# A nanobody against a bacterial ABM domain-containing protein

The starting design was a 121-residue nanobody (VHH) that sat on a mostly helical patch of a bacterial ABM domain-containing protein. All structures and binding effects described here were predicted by computation, and none was measured.

Target sequence: MVDNCVSIHPYFVIKPGCSDQFREVCKKFISKTSSEQGCLYYGFSFAGHQAFCREGYVDADAALLHLDNVGVVIQEALQYAEIERLEIHGNADQLDILKEKVAALNPVLFTLEQGFRH

Starting nanobody: QVQLVETGGGLVQPGGSLRLSCTASGFTDLFVIMNWVRQAPGKGLEWLSGIFVSGGLTRYADSVKGRFTISRDNAKNTLYLQMNSLQPDDTAVYFCARSGLMKPRGEYDYWGQGTQVTVSS

Structure prediction before any mutation:
């Protein structure tokens, strides 16, 4: 079975004094994402002033639709946080579908070579 | 290579209207914002409006809200700014500029060369 999951790995650093505002933006991310049929898992985790979104999509097209769906919310989040690093993980075929379309996001692309998903 | 080319500037009387165009080429990125920015004589850059290319959502500076309308023709890869009720202090060089979705406002990776708009009787 081919694992076509594409996961997005944004590493946020919350700006001083912006913790409550950033958490309010996270609610907007969740609200817009909750209706996406191609989203497999989605949640925000926190370590002090750092935040991360654990997110996975059935394939590259679902990941692209997600980025389209939440693009405005990303802009709002940047008022309260910086994105220190962005990674996108997937098999070679899936990354090939998305890589030029997401180039302006400056992601580090991680090619999935070994593994499984139940 | 990315190219942005503005057209449609010119001389207009106070209260008049102009429509600016920006033709974009050389990129396939979906997650960018296209912006209109102006620079009046002796002044700094002023962000006016932006449109999220993929989602179509628009934003405006308070100074132009209600008078200016940003739009985009996806088939022609062309950005527009409809400017109504122009006044002398709208006189400036108008630029289109591209920003990445995950970059702060004011961080533009590509610029057009600008088009002059002059509002005078």
């Amino acid at each position: 079975m081919v694992d076509n999951c594409v996961s997005i790995h944004p590493y946020f650093v919350i700006k001083p004094g912006c913790s409550d505002q950033f958490r309010e933006v996270c609610k907007k991310f969740i609200s817009k994402t909750s209706s996406e049929q191609g989203c497999l898992y989605y949640g925000f985790s926190f370590a002090g002033h750092q935040a991360f979104c654990r997110e996975g999509y059935v394939d590259a097209d679902a990941a692209l639709l997600h980025l389209d769906n939440v693009g405005v919310v990303i802009q709002e989040a940047l008022q309260y946080a910086e994105i220190e690093r962005l990674e996108i993980h997937g098999n070679a075929d899936q990354l090939d579908i998305l890589k030029e379309k997401v180039a302006a996001l400056n992601p580090v692309l991680f090619t999935l070579e070994q593994g499984f998903r139940h | 290579q990315v190219q942005l080319v503005e057209t449609g500037g010119g001389l207009v009387q106070p209260g008049g209207s102009l429509r600016l165009s920006c033709t974009a080429s050389g990129f396939t990125d979906l997650f960018v914002i296209m912006n209109w920015v102006r620079q009046a004589p002796g002044k700094g850059l002023e962000w006016l409006s932006g449109i999220f290319v993929s989602g179509g959502l628009t934003r405006y500076a308070d100074s132009v809200k209600g008078r200016f309308t940003i739009s985009r023709d996806n088939a022609k890869n062309t950005l527009y700014l409809q400017m109504n009720s122009l006044q002398p202090d709208d006189t400036a060089v108008y630029f289109c500029a591209r920003s990445g979705l995950m970059k702060p406002r004011g961080e533009y990776d590509y610029w057009g060369q600008g088009t002059q708009v002059t509002v005078s009787s």

Residues are numbered sequentially along each chain, without an antibody numbering scheme. The nanobody's CDR1 loop placed D29 and L30 beside the target's helical stretch from K101 to L105, while its F31 bridged that stretch and target L64, L67 and D68. CDR2 lay along target D68, G71 and V72. CDR3 set L101 and M102 against target I74 and L105, with M102 also reaching the target's strand residues I83 and L86.

Each round made one swap in the nanobody and compared it with the parent, the best design up to that point.

## CDR1 and CDR3 around target Q75 and A104

The first round, I33V in CDR1, was disfavored by the calculation. The parent's isoleucine rested against target Q75, whereas the valine variant could not be placed on the target with confidence. Valine keeps the branching but is one carbon smaller, so it may have fallen short of Q75.

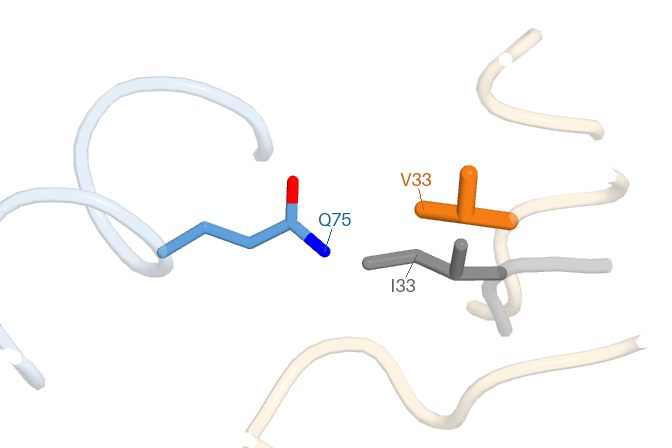
I33V beside target Q75, with the old side chain in gray, the new one in orange and the target in blue. Throughout, dashed lines are the polar contacts of just the one model drawn; the discussion ignores those that don't recur across predictions.

The calculation disfavored G100R in CDR3. The glycine only grazed target A104, and with arginine no reliable complex emerged. Glycine fits tight spaces and unusual backbone angles, and either property could have mattered here.

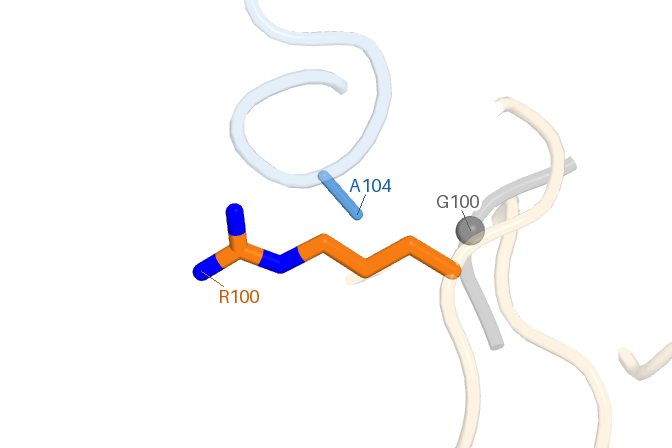
G100R near target A104.

D29F in CDR1 was strongly disfavored. The aspartate had leaned on target A104 and hydrogen-bonded to the backbone of A103 and A104. The variant's position was uncertain, but a bulky, nonpolar ring was plausibly a poor fit so close to the target's main chain.

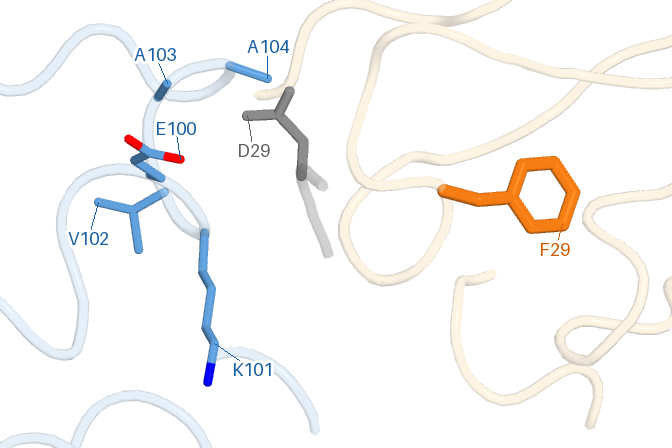
D29F laid onto the parent's pose, with target residues E100 to A104.

L101A in CDR3 came out disfavored. The leucine had touched target G71, I74, Q75 and L105 while its backbone hydrogen-bonded to Q75. Alanine gave no dependable placement, perhaps because a methyl group left this largely nonpolar space unfilled.

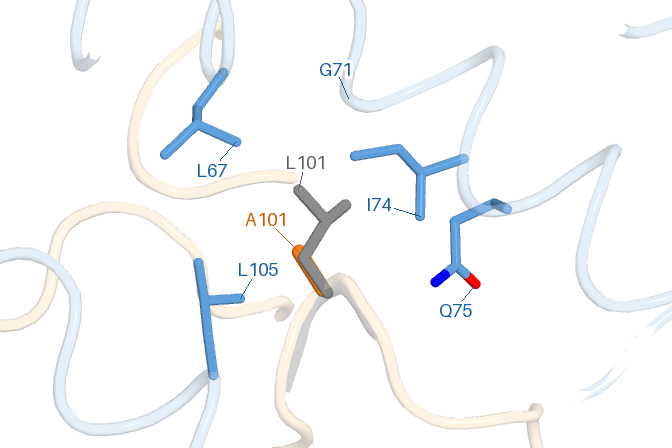
L101A among target L67, G71, I74, Q75 and L105.

With D29Y, the calculation strongly disfavored the variant. The aspartate's contacts with target A103 and A104 gave way to an unresolved binding mode. Tyrosine can hydrogen-bond, but its hydroxyl lies at the far end of a large ring and was apparently no substitute for a short carboxylate side chain.

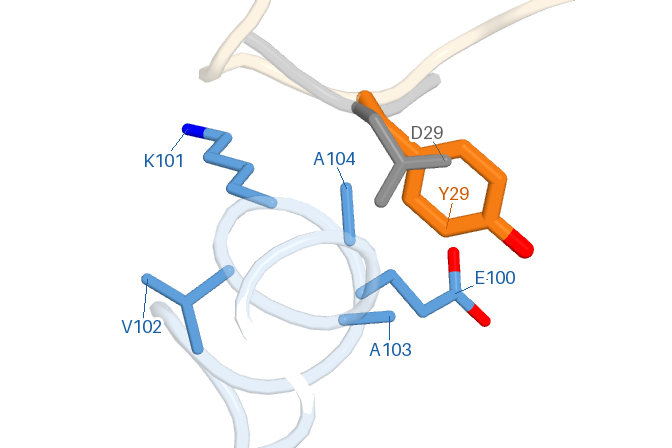
D29Y alongside target residues E100 to A104.

I33Q was also strongly disfavored. Where isoleucine had offered target Q75 a compact nonpolar surface, glutamine brought a flexible polar amide, and no trustworthy arrangement was found. Shape or polarity could have been responsible. The starting design remained the parent.

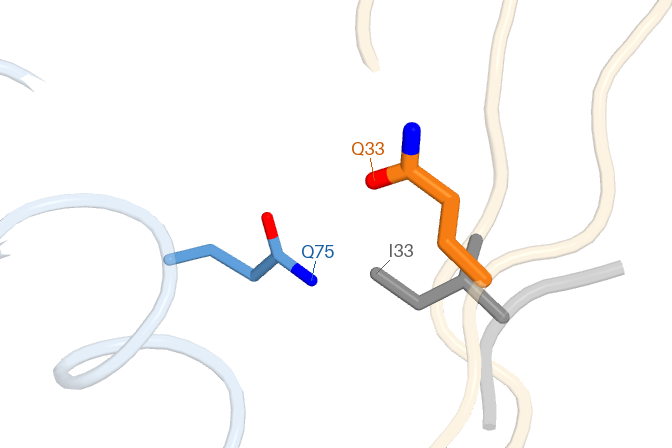
I33Q next to target Q75.

## CDR3 between target G71 and L105

L101F was roughly neutral in the calculation and was not kept. The ring retained contact with target G71, I74 and L105 and reached L67. It no longer lay against target Q75, although the backbone hydrogen bond survived. Elsewhere, nanobody F52 came to touch Q75, and the backbone of nanobody K103 hydrogen-bonded to it. These gains and losses may have offset one another.

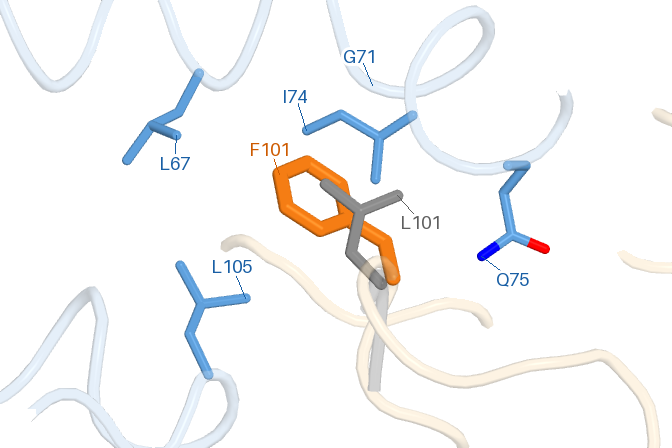
L101F with target L67, G71, I74, Q75 and L105.

The calculation favored L101M, and this variant became the parent. Methionine kept target G71 and L105, added L67, and gave up packing against I74 and Q75. Its backbone still hydrogen-bonded to Q75, now joined by the backbone of nanobody K103. Phenylalanine had also gained the L67 contact and the K103 bond, so those alone did not explain the result. The flexible, unbranched methionine may simply have fitted the space more comfortably.

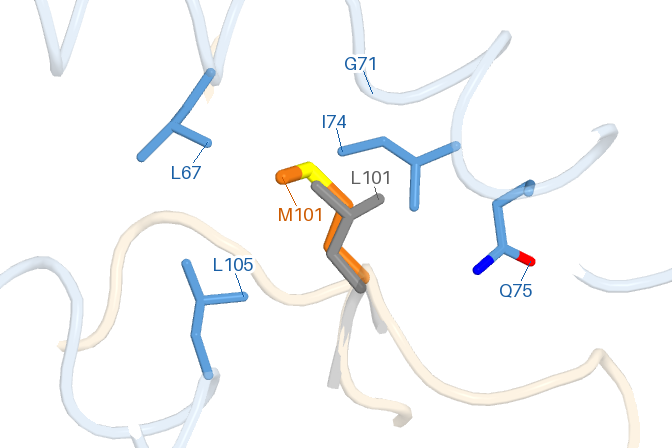
L101M with target L67, G71, I74, Q75 and L105.

## CDR1 against the helical face

F31Y in CDR1 was disfavored relative to the new parent. The phenylalanine had nestled among target L64, L67, D68, V102 and L105. Tyrosine kept most of these, exchanged D68 for K101, and added a hydrogen bond to the backbone of target L64. Taking a hydroxyl out of water has a cost, which the new bond may not have repaid in such nonpolar surroundings.

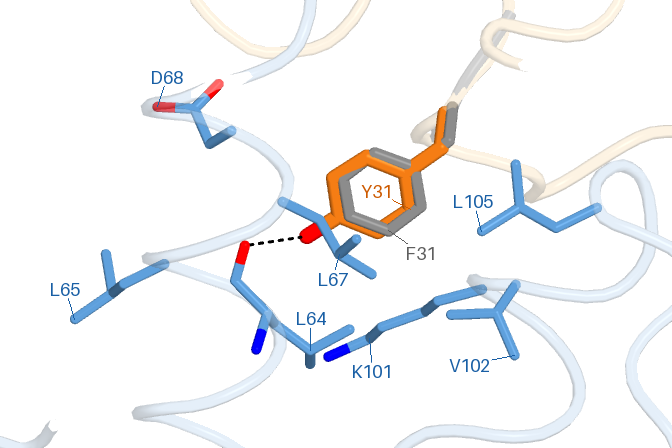
F31Y among target L64, L67, D68, K101, V102 and L105.

At the same position, F31I was strongly disfavored by the calculation. The flat ring had spanned from target L64 to L105, while isoleucine yielded no convincing complex. Hydrophobicity alone seemed insufficient without the ring's reach and shape.

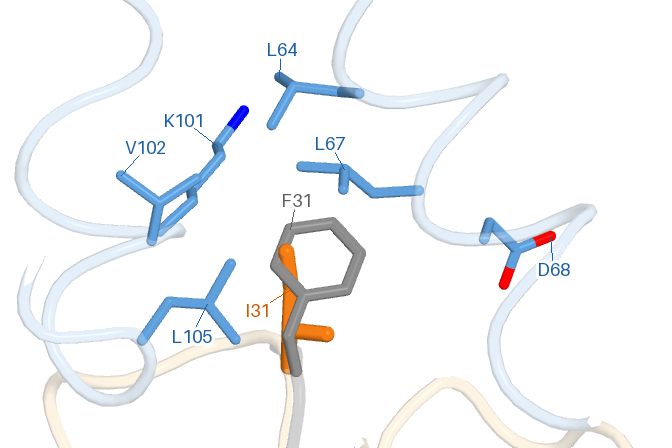
F31I laid onto the parent's pose, with target L64, L67, D68, K101, V102 and L105.

The calculation strongly disfavored I33L. Isoleucine had contacted target Q75, but the leucine variant could not be positioned reliably. Because these side chains are isomers, the result suggested that the location of the branch mattered.

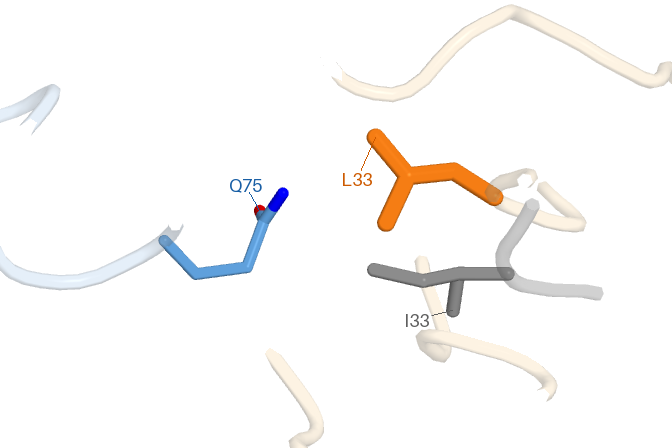
I33L beside target Q75.

I33M, too, was strongly disfavored, and its placement was too uncertain to show what became of the contact with target Q75. Valine, which like isoleucine branches at the beta carbon, had been the mildest replacement, though on an earlier parent. That branching may have helped hold the nanobody's local structure in shape.

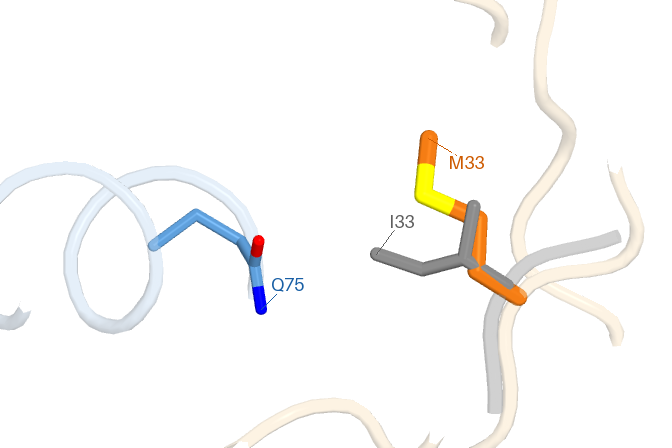
I33M beside target Q75.

## The periphery of CDR3 and CDR1

R105Y in CDR3 left the calculation about indifferent, so arginine stayed. Neither side chain made a lasting contact with the target, which probably explained why losing a charge mattered so little.

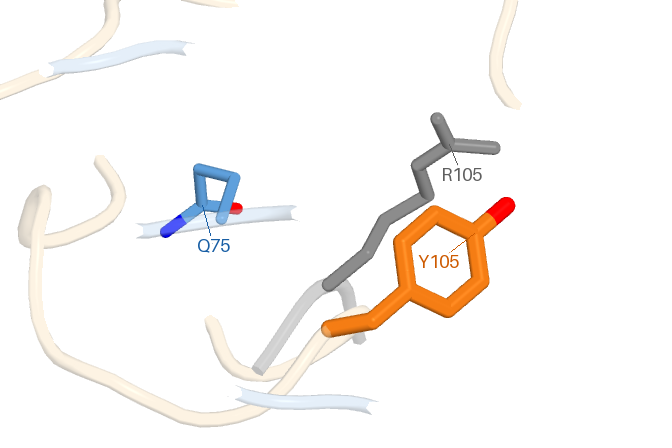
R105Y, shown with target Q75.

D29Y, tried again on the parent carrying M101, was strongly disfavored. In this parent the aspartate touched target A104 and hydrogen-bonded to its backbone, while the tyrosine variant again lacked a credible placement. The change in CDR3 had apparently made a ring here no easier to accommodate.

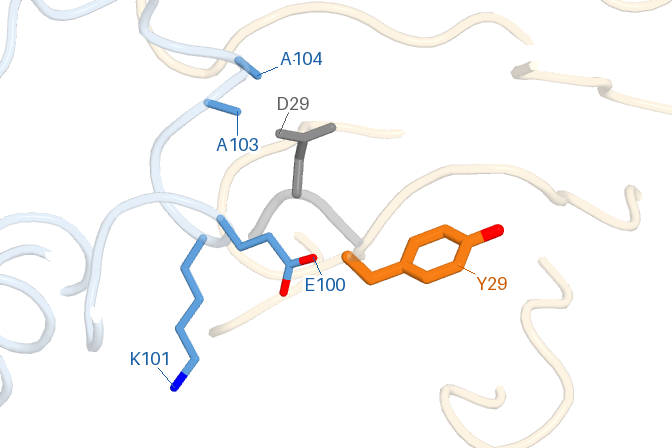
D29Y laid onto the parent's pose, with target E100, K101, A103 and A104.

Next door in CDR1, L30Y was favored by the calculation and carried forward. Leucine had rested on target K101, with a hydrogen bond between their backbones. Tyrosine kept the packing without that bond, and nanobody D29 also lost its bond to the backbone of target A104. The contacts did not explain the gain, though a broad ring may suit the long aliphatic part of a lysine. The result also suggested that the rings at nanobody position 29 had suffered from more than lost hydrogen bonds.

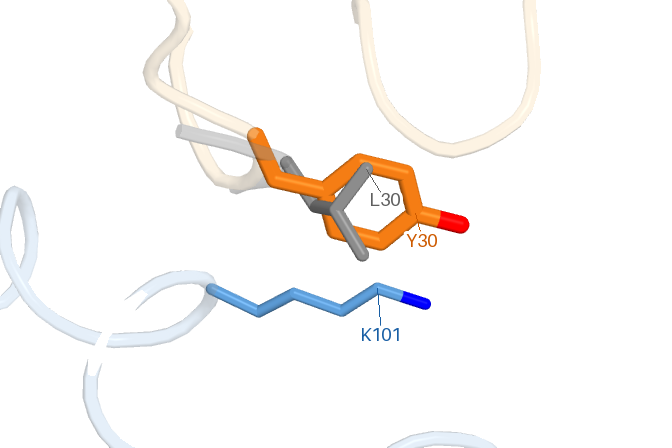
L30Y against target K101.

## CDR2 and CDR1 around target D68

The calculation favored G55N in CDR2, which joined Y30 and M101 in the parent. Glycine had used its own backbone to hydrogen-bond to target D68, whereas asparagine bonded to the backbone of D68. With nanobody S54 also engaging that residue, the short amide may have given the loop a better polar fit.

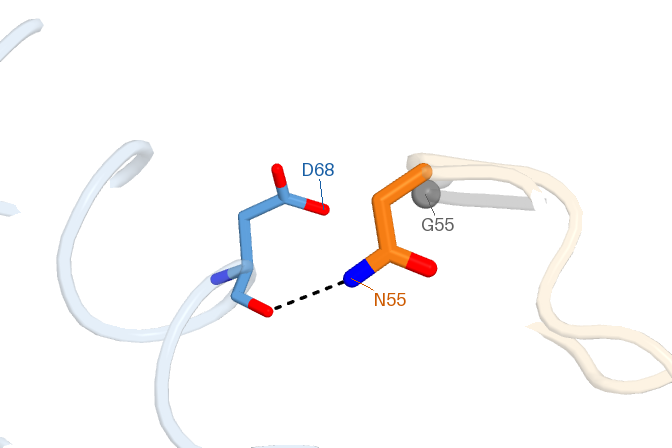
G55N beside target D68.

F31E in CDR1 was strongly disfavored. The parent's phenylalanine contacted target L64, L67, D68, K101, V102 and L105, but glutamate packed only against L67, V102 and L105. The backbones of nanobody E31 and Y30 gained hydrogen bonds to the backbone of target K101, while nanobody M101 lost touch with target L105. The new bonds probably could not make up for thinner packing and a charge placed among nonpolar side chains.

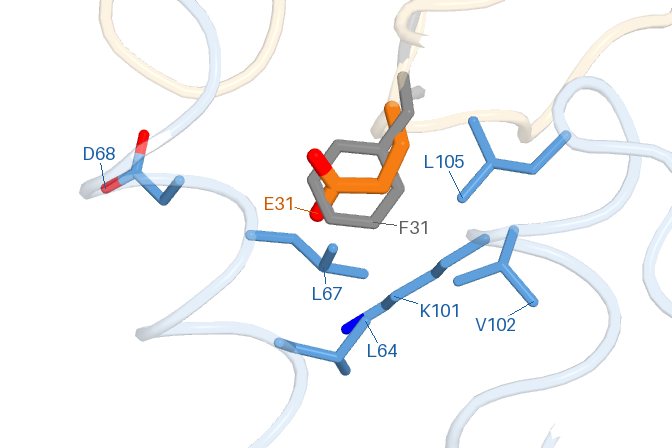
F31E among target L64, L67, D68, K101, V102 and L105.

## The interface as a whole

The best design of the series carried L30Y, G55N and L101M. The calculation strongly favored it over the start, and its interface was predicted with confidence.

Final nanobody: QVQLVETGGGLVQPGGSLRLSCTASGFTDYFVIMNWVRQAPGKGLEWLSGIFVSNGLTRYADSVKGRFTISRDNAKNTLYLQMNSLQPDDTAVYFCARSGMMKPRGEYDYWGQGTQVTVSS

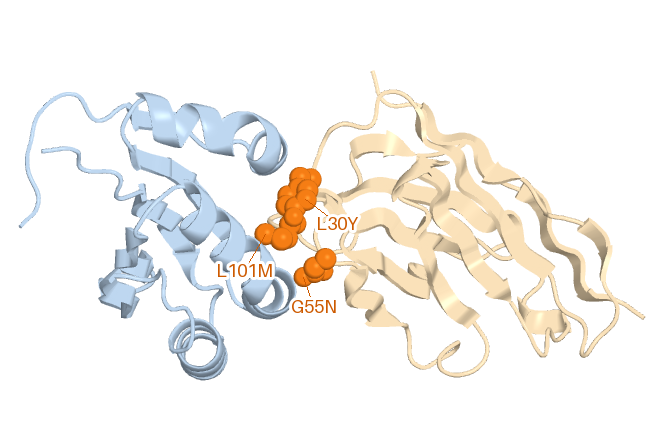
The final complex, with the target in pale blue, the nanobody in pale orange and the side chains changed by L30Y, G55N and L101M as orange spheres.

The predictions favored a binder that covered the target's nonpolar patch with well-fitting hydrophobic side chains. Phenylalanine was preferred at nanobody position 31, facing target L64, L67, V102 and L105. At nanobody position 101, methionine ranked above leucine, phenylalanine about matched leucine, and alanine fell below it. Nanobody F52, L57 and M102 extended the packing but were never varied.

Around that center, the predictions favored a nanobody with tyrosine at 30 against target K101, asparagine at 55 against target D68, and isoleucine at 33 against target Q75. They argued against aromatic rings in place of D29, arginine in place of G100, a polar or smaller side chain at 31, and even conservative replacements of I33. Across these variants, side-chain fit appeared to be a better guide to predicted binding than added hydrogen bonds.